# Fitting a minibinder to the helices and loops of a resolvase

The surface this binder covers is made of helical stretches and proline-rich loops, with leucine and tryptophan side chains lying among a few polar ones. It belongs to a resolvase from Trueperaceae, of which the sequence here may represent a single domain. The binder is a helical miniprotein of 64 residues.

Target sequence: MVVGIDPGRNVGVAFVQPDGRLEQALIITLDQLATLNIPLGATLVVGGGTGSESVQAVLRQRRLAFVVLDEHGTSLEASTLYFRDHPPRGLKRLIPKGLWWPPRPLDDYAAYAIALRYLAPNAGTSCG

Starting binder sequence: QNEKEKLYRYVYYEYLKFKKKGKKEIVEMLKELLEAIENDYMEYYNYKEYFKALKEFLEDYENQ

This is the structural model for those sequences.
């Protein structure tokens, strides 16, 4: 299991299976991250943007290992993943996809995008 | 930011226009968009480019 963490305005967390399936998505506070149940053996992947140092400090206090990845563009990827899972209804279906807007913050889907980047074949996971 | 305010004012004008015309579905859609702009759900968008594209869409929509 890969746990993606987006350190944006709030903390996005996505629990992602090795095949890329989203099992659970959360938007939590930094204080809630300090007590979040994380499955044993999960790989933690943290976005490198704003707030990353605070998230990393919490994970270090919990003695949890993590990988940091570049999160550039994950907000757009989050929107794409969100609308894949939640297609718009009614008149919004006529609007070009590039103009669709989320009905809420998507920090959890940004964390999902981060996890998927780690799972991608070229995520720098070469052993050697 | 100034571009965010410009977009909001434009969408609000369109919302009021369609509300007066009784176009309920687009009114609810634009109301949701106003909330998304106000609450910064869209801050990763380029507001200036979004404004141009939205204006083209709404003009085409109004003309059928």
């Amino acid at each position: 299991m890969v746990v993606g963490i987006d350190p944006g305005r709030n903390v996005g967390v996505a629990f992602v299976q090795p095949d890329g399936r989203l099992e659970q998505a959360l938007i939590i506070t930094l204080d809630q991250l300090a007590t979040l149940n994380i499955p044993l053996g999960a790989t933690l992947v943290v976005g490198g943007g704003t707030g990353s140092e605070s998230v990393q400090a919490v994970l270090r206090q919990r003695r949890l290992a993590f990988v940091v990845l570049d999160e550039h563009g994950t907000s757009l990827e989050a929107s794409t993943l969100y609308f894949r899972d939640h297609p718009p209804r009614g008149l919004k279906r006529l609007i070009p996809k590039g103009l669709w807007w989320p009905p809420r913050p998507l920090d959890d889907y940004a964390a999902y995008a981060i996890a998927l980047r780690y799972l991608a074949p070229n995520a720098g996971t070469s052993c050697g | 930011q100034n571009e965010k305010e410009k977009l909001y004012r434009y969408v609000y004008y369109e919302y009021l226009k369609f509300k007066k015309k009784g176009k309920k579905e687009i009114v609810e859609m634009l109301k949701e968009l106003l909330e998304a702009i106000e609450n910064d759900y869209m801050e990763y968008y380029n507001y200036k480019e979004y404004f141009k594209a939205l204006k083209e869409f709404l003009e085409d929509y109004e003309n059928q």

Every structure and binding effect described here is predicted by computation, not measured.

In the starting design, the binder's second helix lies against the target's L91, K92 and W101. The loop that follows reaches the target's S75 and the stretch from W100 to P105, and the third helix meets L91, L94, I95, P96 and L99. All substitutions are made in the binder. Each design is built on the best one so far, called the template, and compared with it.

## Design 1: A53S

The A53S variant and the template are predicted to bind about equally well. Alanine 53, in the binder's third helix, rests against the target's L99, and serine does the same. The added hydroxyl finds no evident partner, and the template keeps alanine.

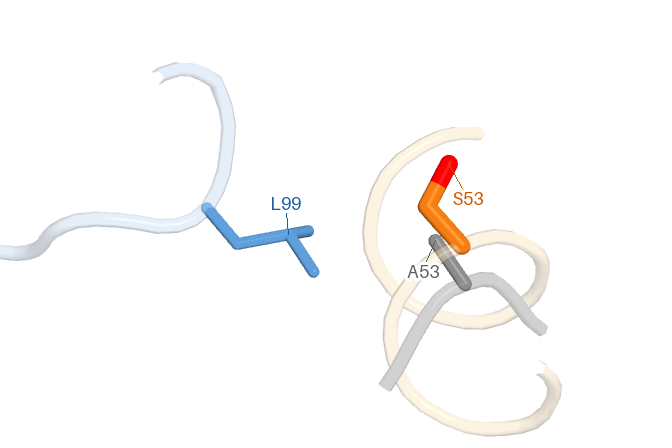
A53S beside the target's L99, with the old side chain in gray, the new one in orange and target residues in blue. Throughout, dashed lines are the polar contacts of just the one model drawn; some don't hold up in repeat predictions, and the text doesn't count them.

## Design 2: A53N

With A53N, predicted engagement with the target strengthens. Asparagine lies against the target's L99 just as alanine does. Its greater length may let it fill the space more fully, but the contacts themselves do not explain the gain. A53N enters the template.

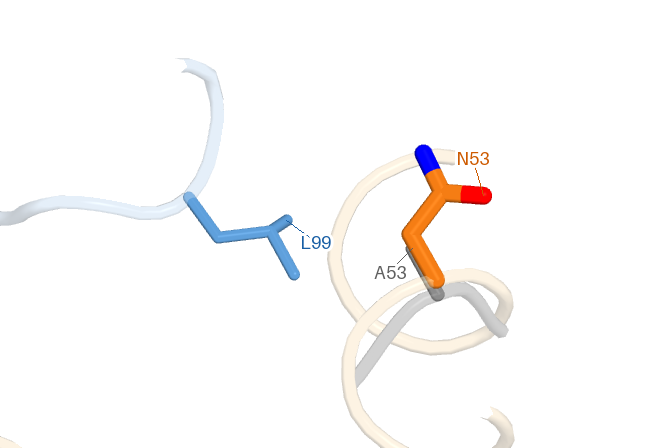
A53N and the target's L99.

## Design 3: E32Y and M42L

Predicted binding after E32Y and M42L is far worse than that of the template. In the binder's second helix, E32 forms a salt bridge with the target's K92 and lies against W101, which M42 also touches from the binder's loop. Tyrosine cannot supply the negative charge, and leucine is branched where methionine is slender and flexible. The variant cannot be placed reliably on the target, and either change could be responsible. Both are discarded.

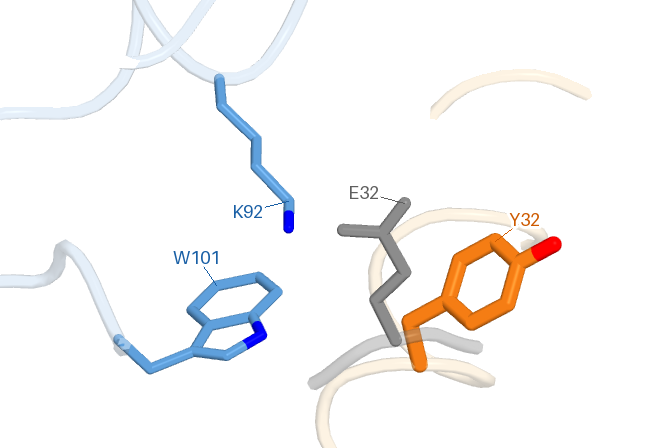
E32Y with the target's K92 and W101.

## Design 4: Y41K

The computed effect of Y41K on binding is a large reduction. From the binder's loop, Y41 lies along the target's P102, P103, R104 and P105. Aromatic rings stack well against prolines, whereas lysine offers no flat face and brings a positive charge toward an arginine. Either difference may explain why no dependable binding arrangement emerges. Tyrosine stays.

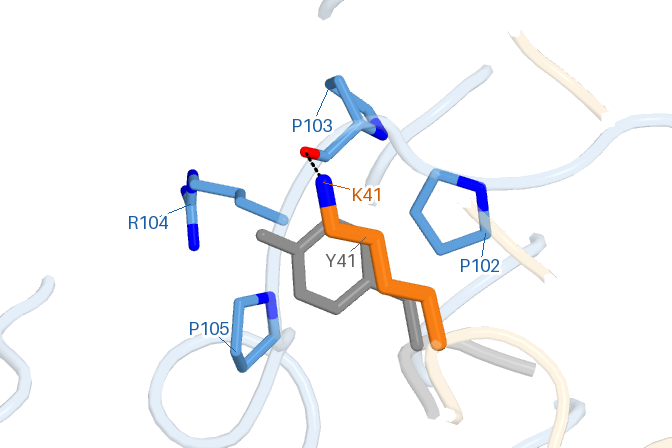
Y41K with the target's P102, P103, R104 and P105.

## Design 5: Y44G

For the Y44G variant, modelled binding is on par with that of the template. The binder's loop residue Y44 covers the target's S75, L76 and S79, while glycine only grazes S75 and L76.

Other contacts shift as well. The binder's E43 reaches S75, Y45 reaches P102, and F57 trades L94 for L99, while E25 loses its hydrogen bond to L91 and I26 its contact with that residue. The ring at position 44 appears dispensable, perhaps because the interface can readjust. With no gain, the template is unchanged.

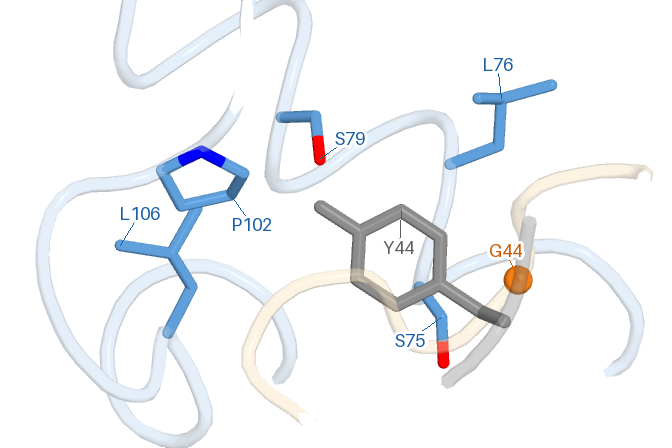
Y44G near the target's S75, L76 and S79.

## Design 6: Y50V

Y50V probably brings a gain in predicted affinity. In the binder's third helix, Y50 presses against the target's L99 and forms a hydrogen bond to its backbone. Valine loses that bond and hardly reaches L99. Meanwhile the binder's Y45 settles against L99 and W100, and E32 gains contact with P103, although F57 leaves P96.

The tyrosine's hydrogen bond is apparently unnecessary. A hydroxyl at an interface must give up its bonds to water, and this one may not repay the cost. Y50V is carried forward.

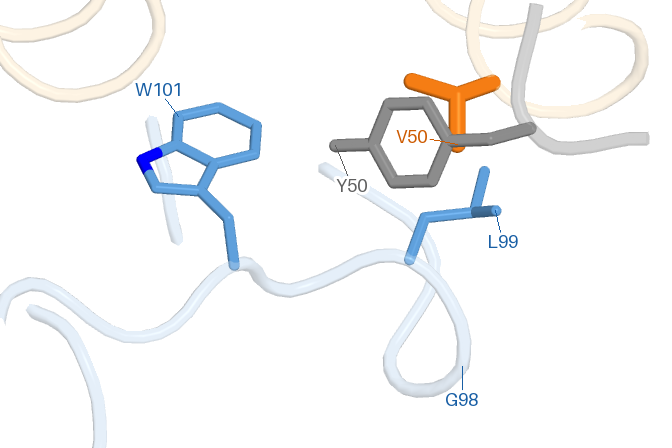
Y50V with the target's G98, L99 and W101.

## Design 7: E32D

Compared with the template, the E32D variant is predicted to bind much more weakly. Aspartate preserves both the salt bridge to the target's K92 and the hydrogen bond to W101. However, it is one methylene group shorter than glutamate and no longer lies against W101 or P103.

The right charge thus seems insufficient without the length to fit this pocket of the surface. Aspartate is also less favorable in a helix, which may add to the loss. Glutamate is retained.

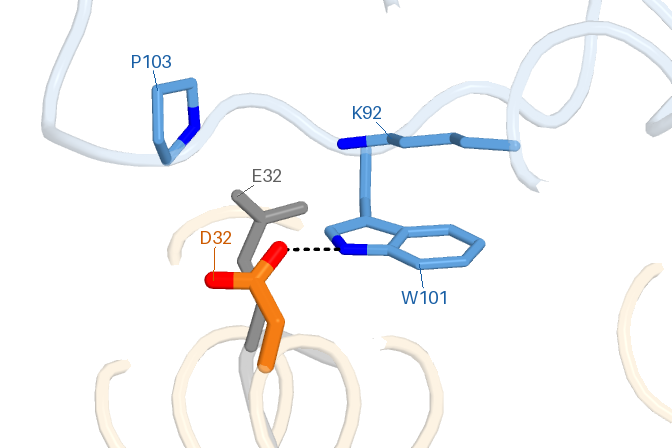
E32D with the target's K92, W101 and P103.

## Design 8: A36E

With A36E, the binder's predicted hold on the target fades sharply. A36, in the second helix, sets its methyl group against the target's W101. Glutamate probably crowds the tryptophan and places a charge where water has poor access. No credible docked structure is obtained, and the template keeps alanine.

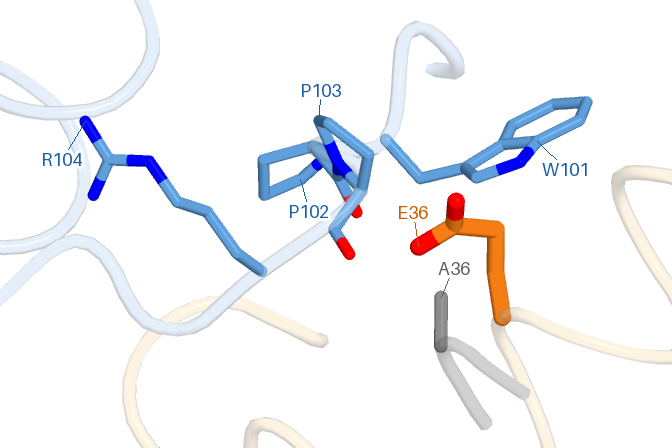
A36E with the target's W101, P102, P103 and R104.

## Design 9: N39S and Y44R

After N39S and Y44R, computed binding is far worse than that of the template. Position 39, in the binder's second helix, makes no consistent target contact as either asparagine or serine. At position 44, arginine keeps tyrosine's contacts with the target's S75 and L76 and its hydrogen bond to S79, but loses the close packing against S79. The binder's Y45 gains contact with W101.

These modest shifts do not account for so large a loss, particularly as glycine is tolerated at 44. The new charge or an effect of S39 on the binder's own shape could be involved, but the two cannot be separated. Neither is kept.

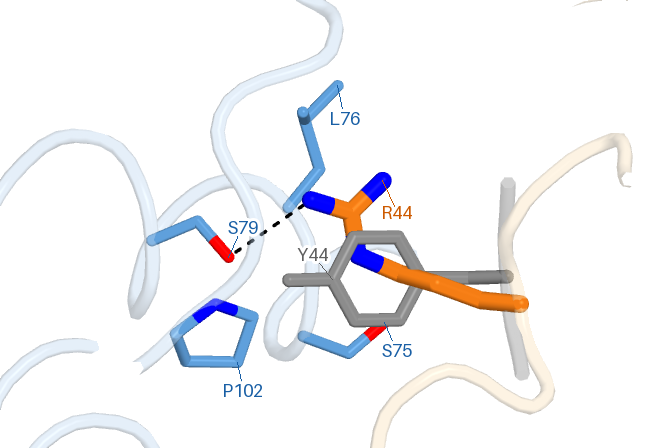
Y44R near the target's S75, L76 and S79.

## Design 10: Y61H

Judged against the template, the predicted effect of Y61H is a reduction in binding. Near the end of the binder's third helix, Y61 leans on the target's L91. The smaller, more polar histidine only brushes L91 and L94, and probably shields this hydrophobic spot less well. The binder's Y45 gains a hydrogen bond to S79 and a contact with W101, apparently without compensating. Y61 remains.

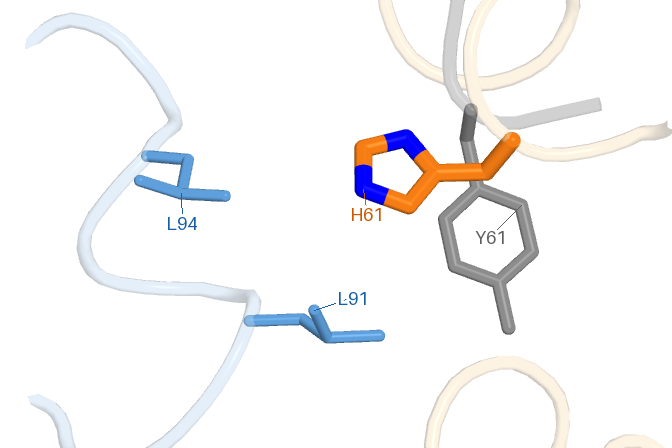
Y61H with the target's L91 and L94.

## Design 11: V50F

For the V50F variant, expected binding is level with that of the template. Where valine scarcely meets the target's L99, phenylalanine lies against both L99 and W101. At the same time, the binder's Y45 loses its packing against L99 and W100, so the changes may cancel.

Because a ring is acceptable here, the earlier gain from Y50V may owe more to removing the hydroxyl than to removing bulk. Valine stays in the template.

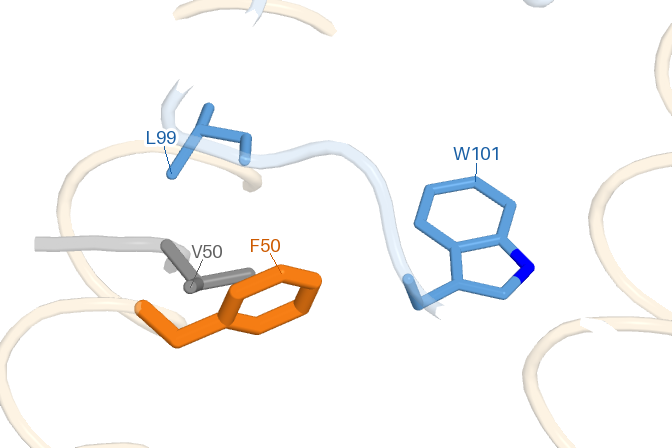
V50F with the target's L99 and W101.

## Design 12: F57Y

F57Y most likely causes a large loss in predicted affinity. F57, in the binder's third helix, rests on the target's L94 and I95. Tyrosine keeps these contacts and adds a hydrogen bond to the backbone of L91, so the contacts alone do not explain the decline. One possibility is that a hydroxyl at the tip of a rigid ring cannot fit without strain. The substitution is not adopted.

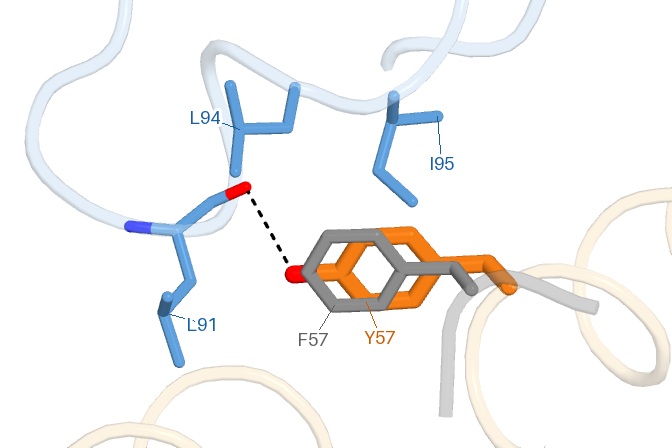
F57Y with the target's L91, L94 and I95.

## Design 13: E25W and L33F

The variant with E25W and L33F is predicted to bind far more weakly than the template. Both positions are in the binder's second helix. E25 touches the target's L91 and forms a hydrogen bond to its backbone, while L33 lies against W101. Each replacement adds a bulky aromatic group that could hold the helix away from the target. The position of the bound variant is too uncertain to interpret, and neither change can be singled out. Both are dropped.

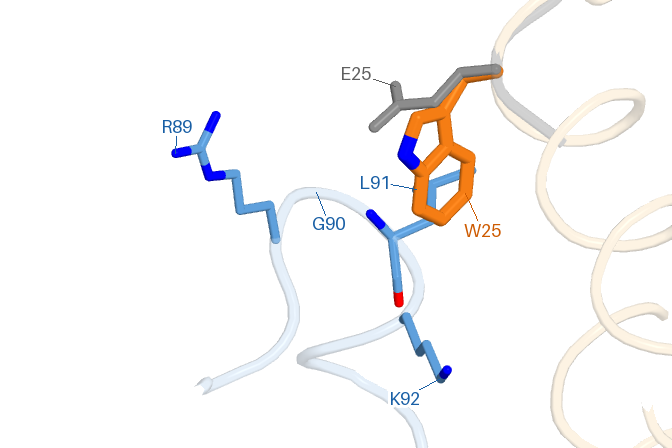
E25W near the target's R89, G90, L91 and K92, with the variant laid onto the earlier design's pose.

## Design 14: N53K

With N53K, predicted engagement with the target holds steady. Lysine lies against the target's L99 as asparagine does, presumably using the hydrocarbon part of its side chain. This suggests that position 53 benefits from some reach beyond alanine or serine and does not specifically need an amide. The template keeps asparagine.

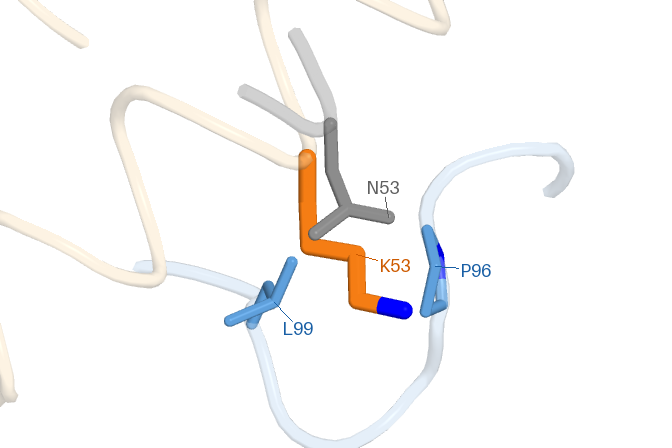
N53K with the target's P96 and L99.

## Design 15: Y44H and L54V

Modelled binding after Y44H and L54V is better than that of the template. In the binder's loop, histidine 44 keeps the contacts with the target's S75 and L76 and the hydrogen bond to S79, though it no longer packs against S79. In the third helix, L54 only skims the target's I95, and valine skims W101 instead.

Elsewhere, the binder's N53 gains contact with P96 and F57 with L91. The smaller side chains may let the third helix sit more closely, but neither substitution can be credited alone. Both enter the template.

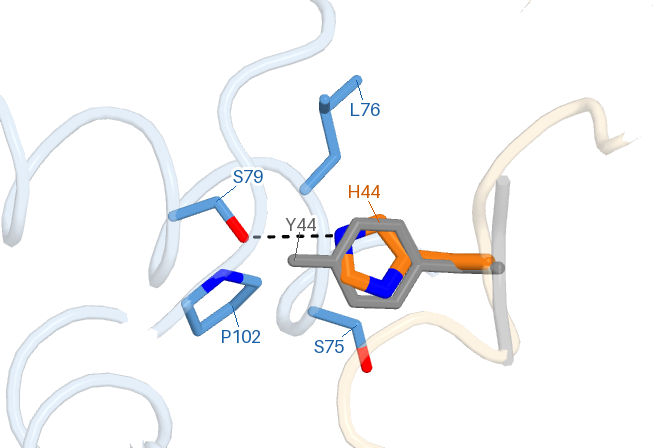
Y44H near the target's S75, L76 and S79.

## Design 16: F57Q

F57Q probably makes no real difference to predicted affinity. Glutamine lies against the target's L91, L94 and I95, as phenylalanine does. The binder's Y45 gains contact with W101, and V50 with L99 and W101, while E25 loses its hold on L91 and H44 leaves S75.

Position 57 thus seems able to accept a flexible polar side chain, which suggests that tyrosine's difficulty is one of shape more than polarity. Phenylalanine is retained.

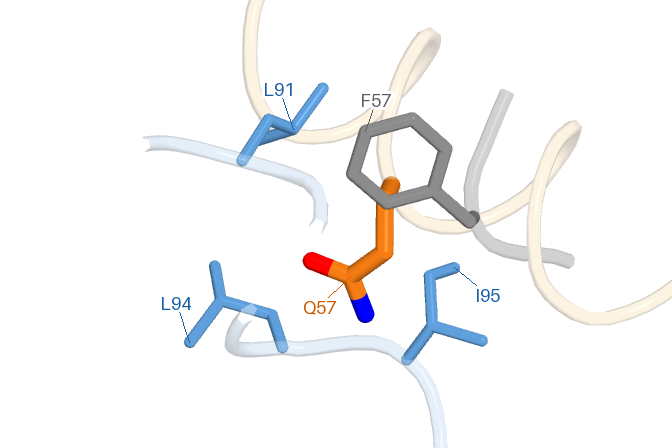
F57Q with the target's L91, L94 and I95.

## The final design

The best binder is design 15, which carries Y44H, Y50V, A53N and L54V. It is predicted to bind far better than the starting design, and its interface is modelled with confidence.

Final binder sequence: QNEKEKLYRYVYYEYLKFKKKGKKEIVEMLKELLEAIENDYMEHYNYKEVFKNVKEFLEDYENQ

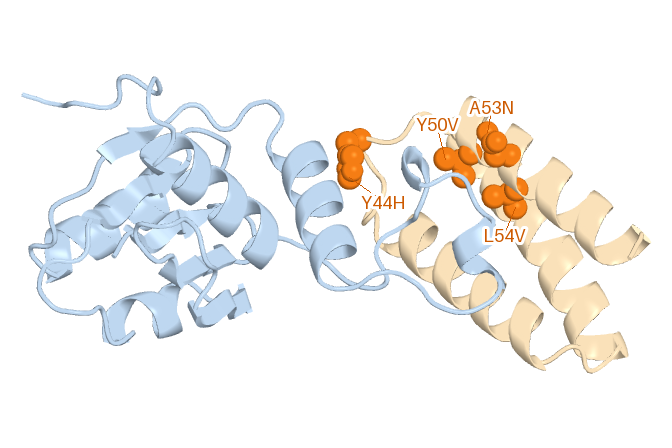
The whole final complex, with the target in pale blue, the binder in pale orange and side chains that differ from the start as orange spheres.

## What this target wants from a binder

The predictions favor a close fit around the target's W101, supplied by the binder's M29, E32, L33, A36 and M42. Position 32 does best with glutamate, which pairs with the target's K92 and is long enough to lie against W101 and P103. Position 36 favors small alanine over glutamate.

Tyrosine is favored at binder position 41, along the target's P102 to P105, and at 61, against L91. The binder's E25, I26 and M29 also meet L91, and Y45 forms a hydrogen bond to the backbone of W100, though none of these is tested alone.

Around the target's L99, the predictions favor a nonpolar residue at binder position 50 and asparagine or lysine at 53. Position 57 accepts phenylalanine or glutamine against L91, L94 and I95. Position 44 tolerates the loss of its ring, and histidine there is favorable in combination with valine at 54.

The predictions argue against aspartate at 32, glutamate at 36, lysine at 41, tyrosine at 50 or 57, and histidine at 61. They also disfavor the pairs E32Y with M42L, N39S with Y44R, and E25W with L33F. On this surface, the fit of a side chain appears to matter more than an extra hydrogen bond.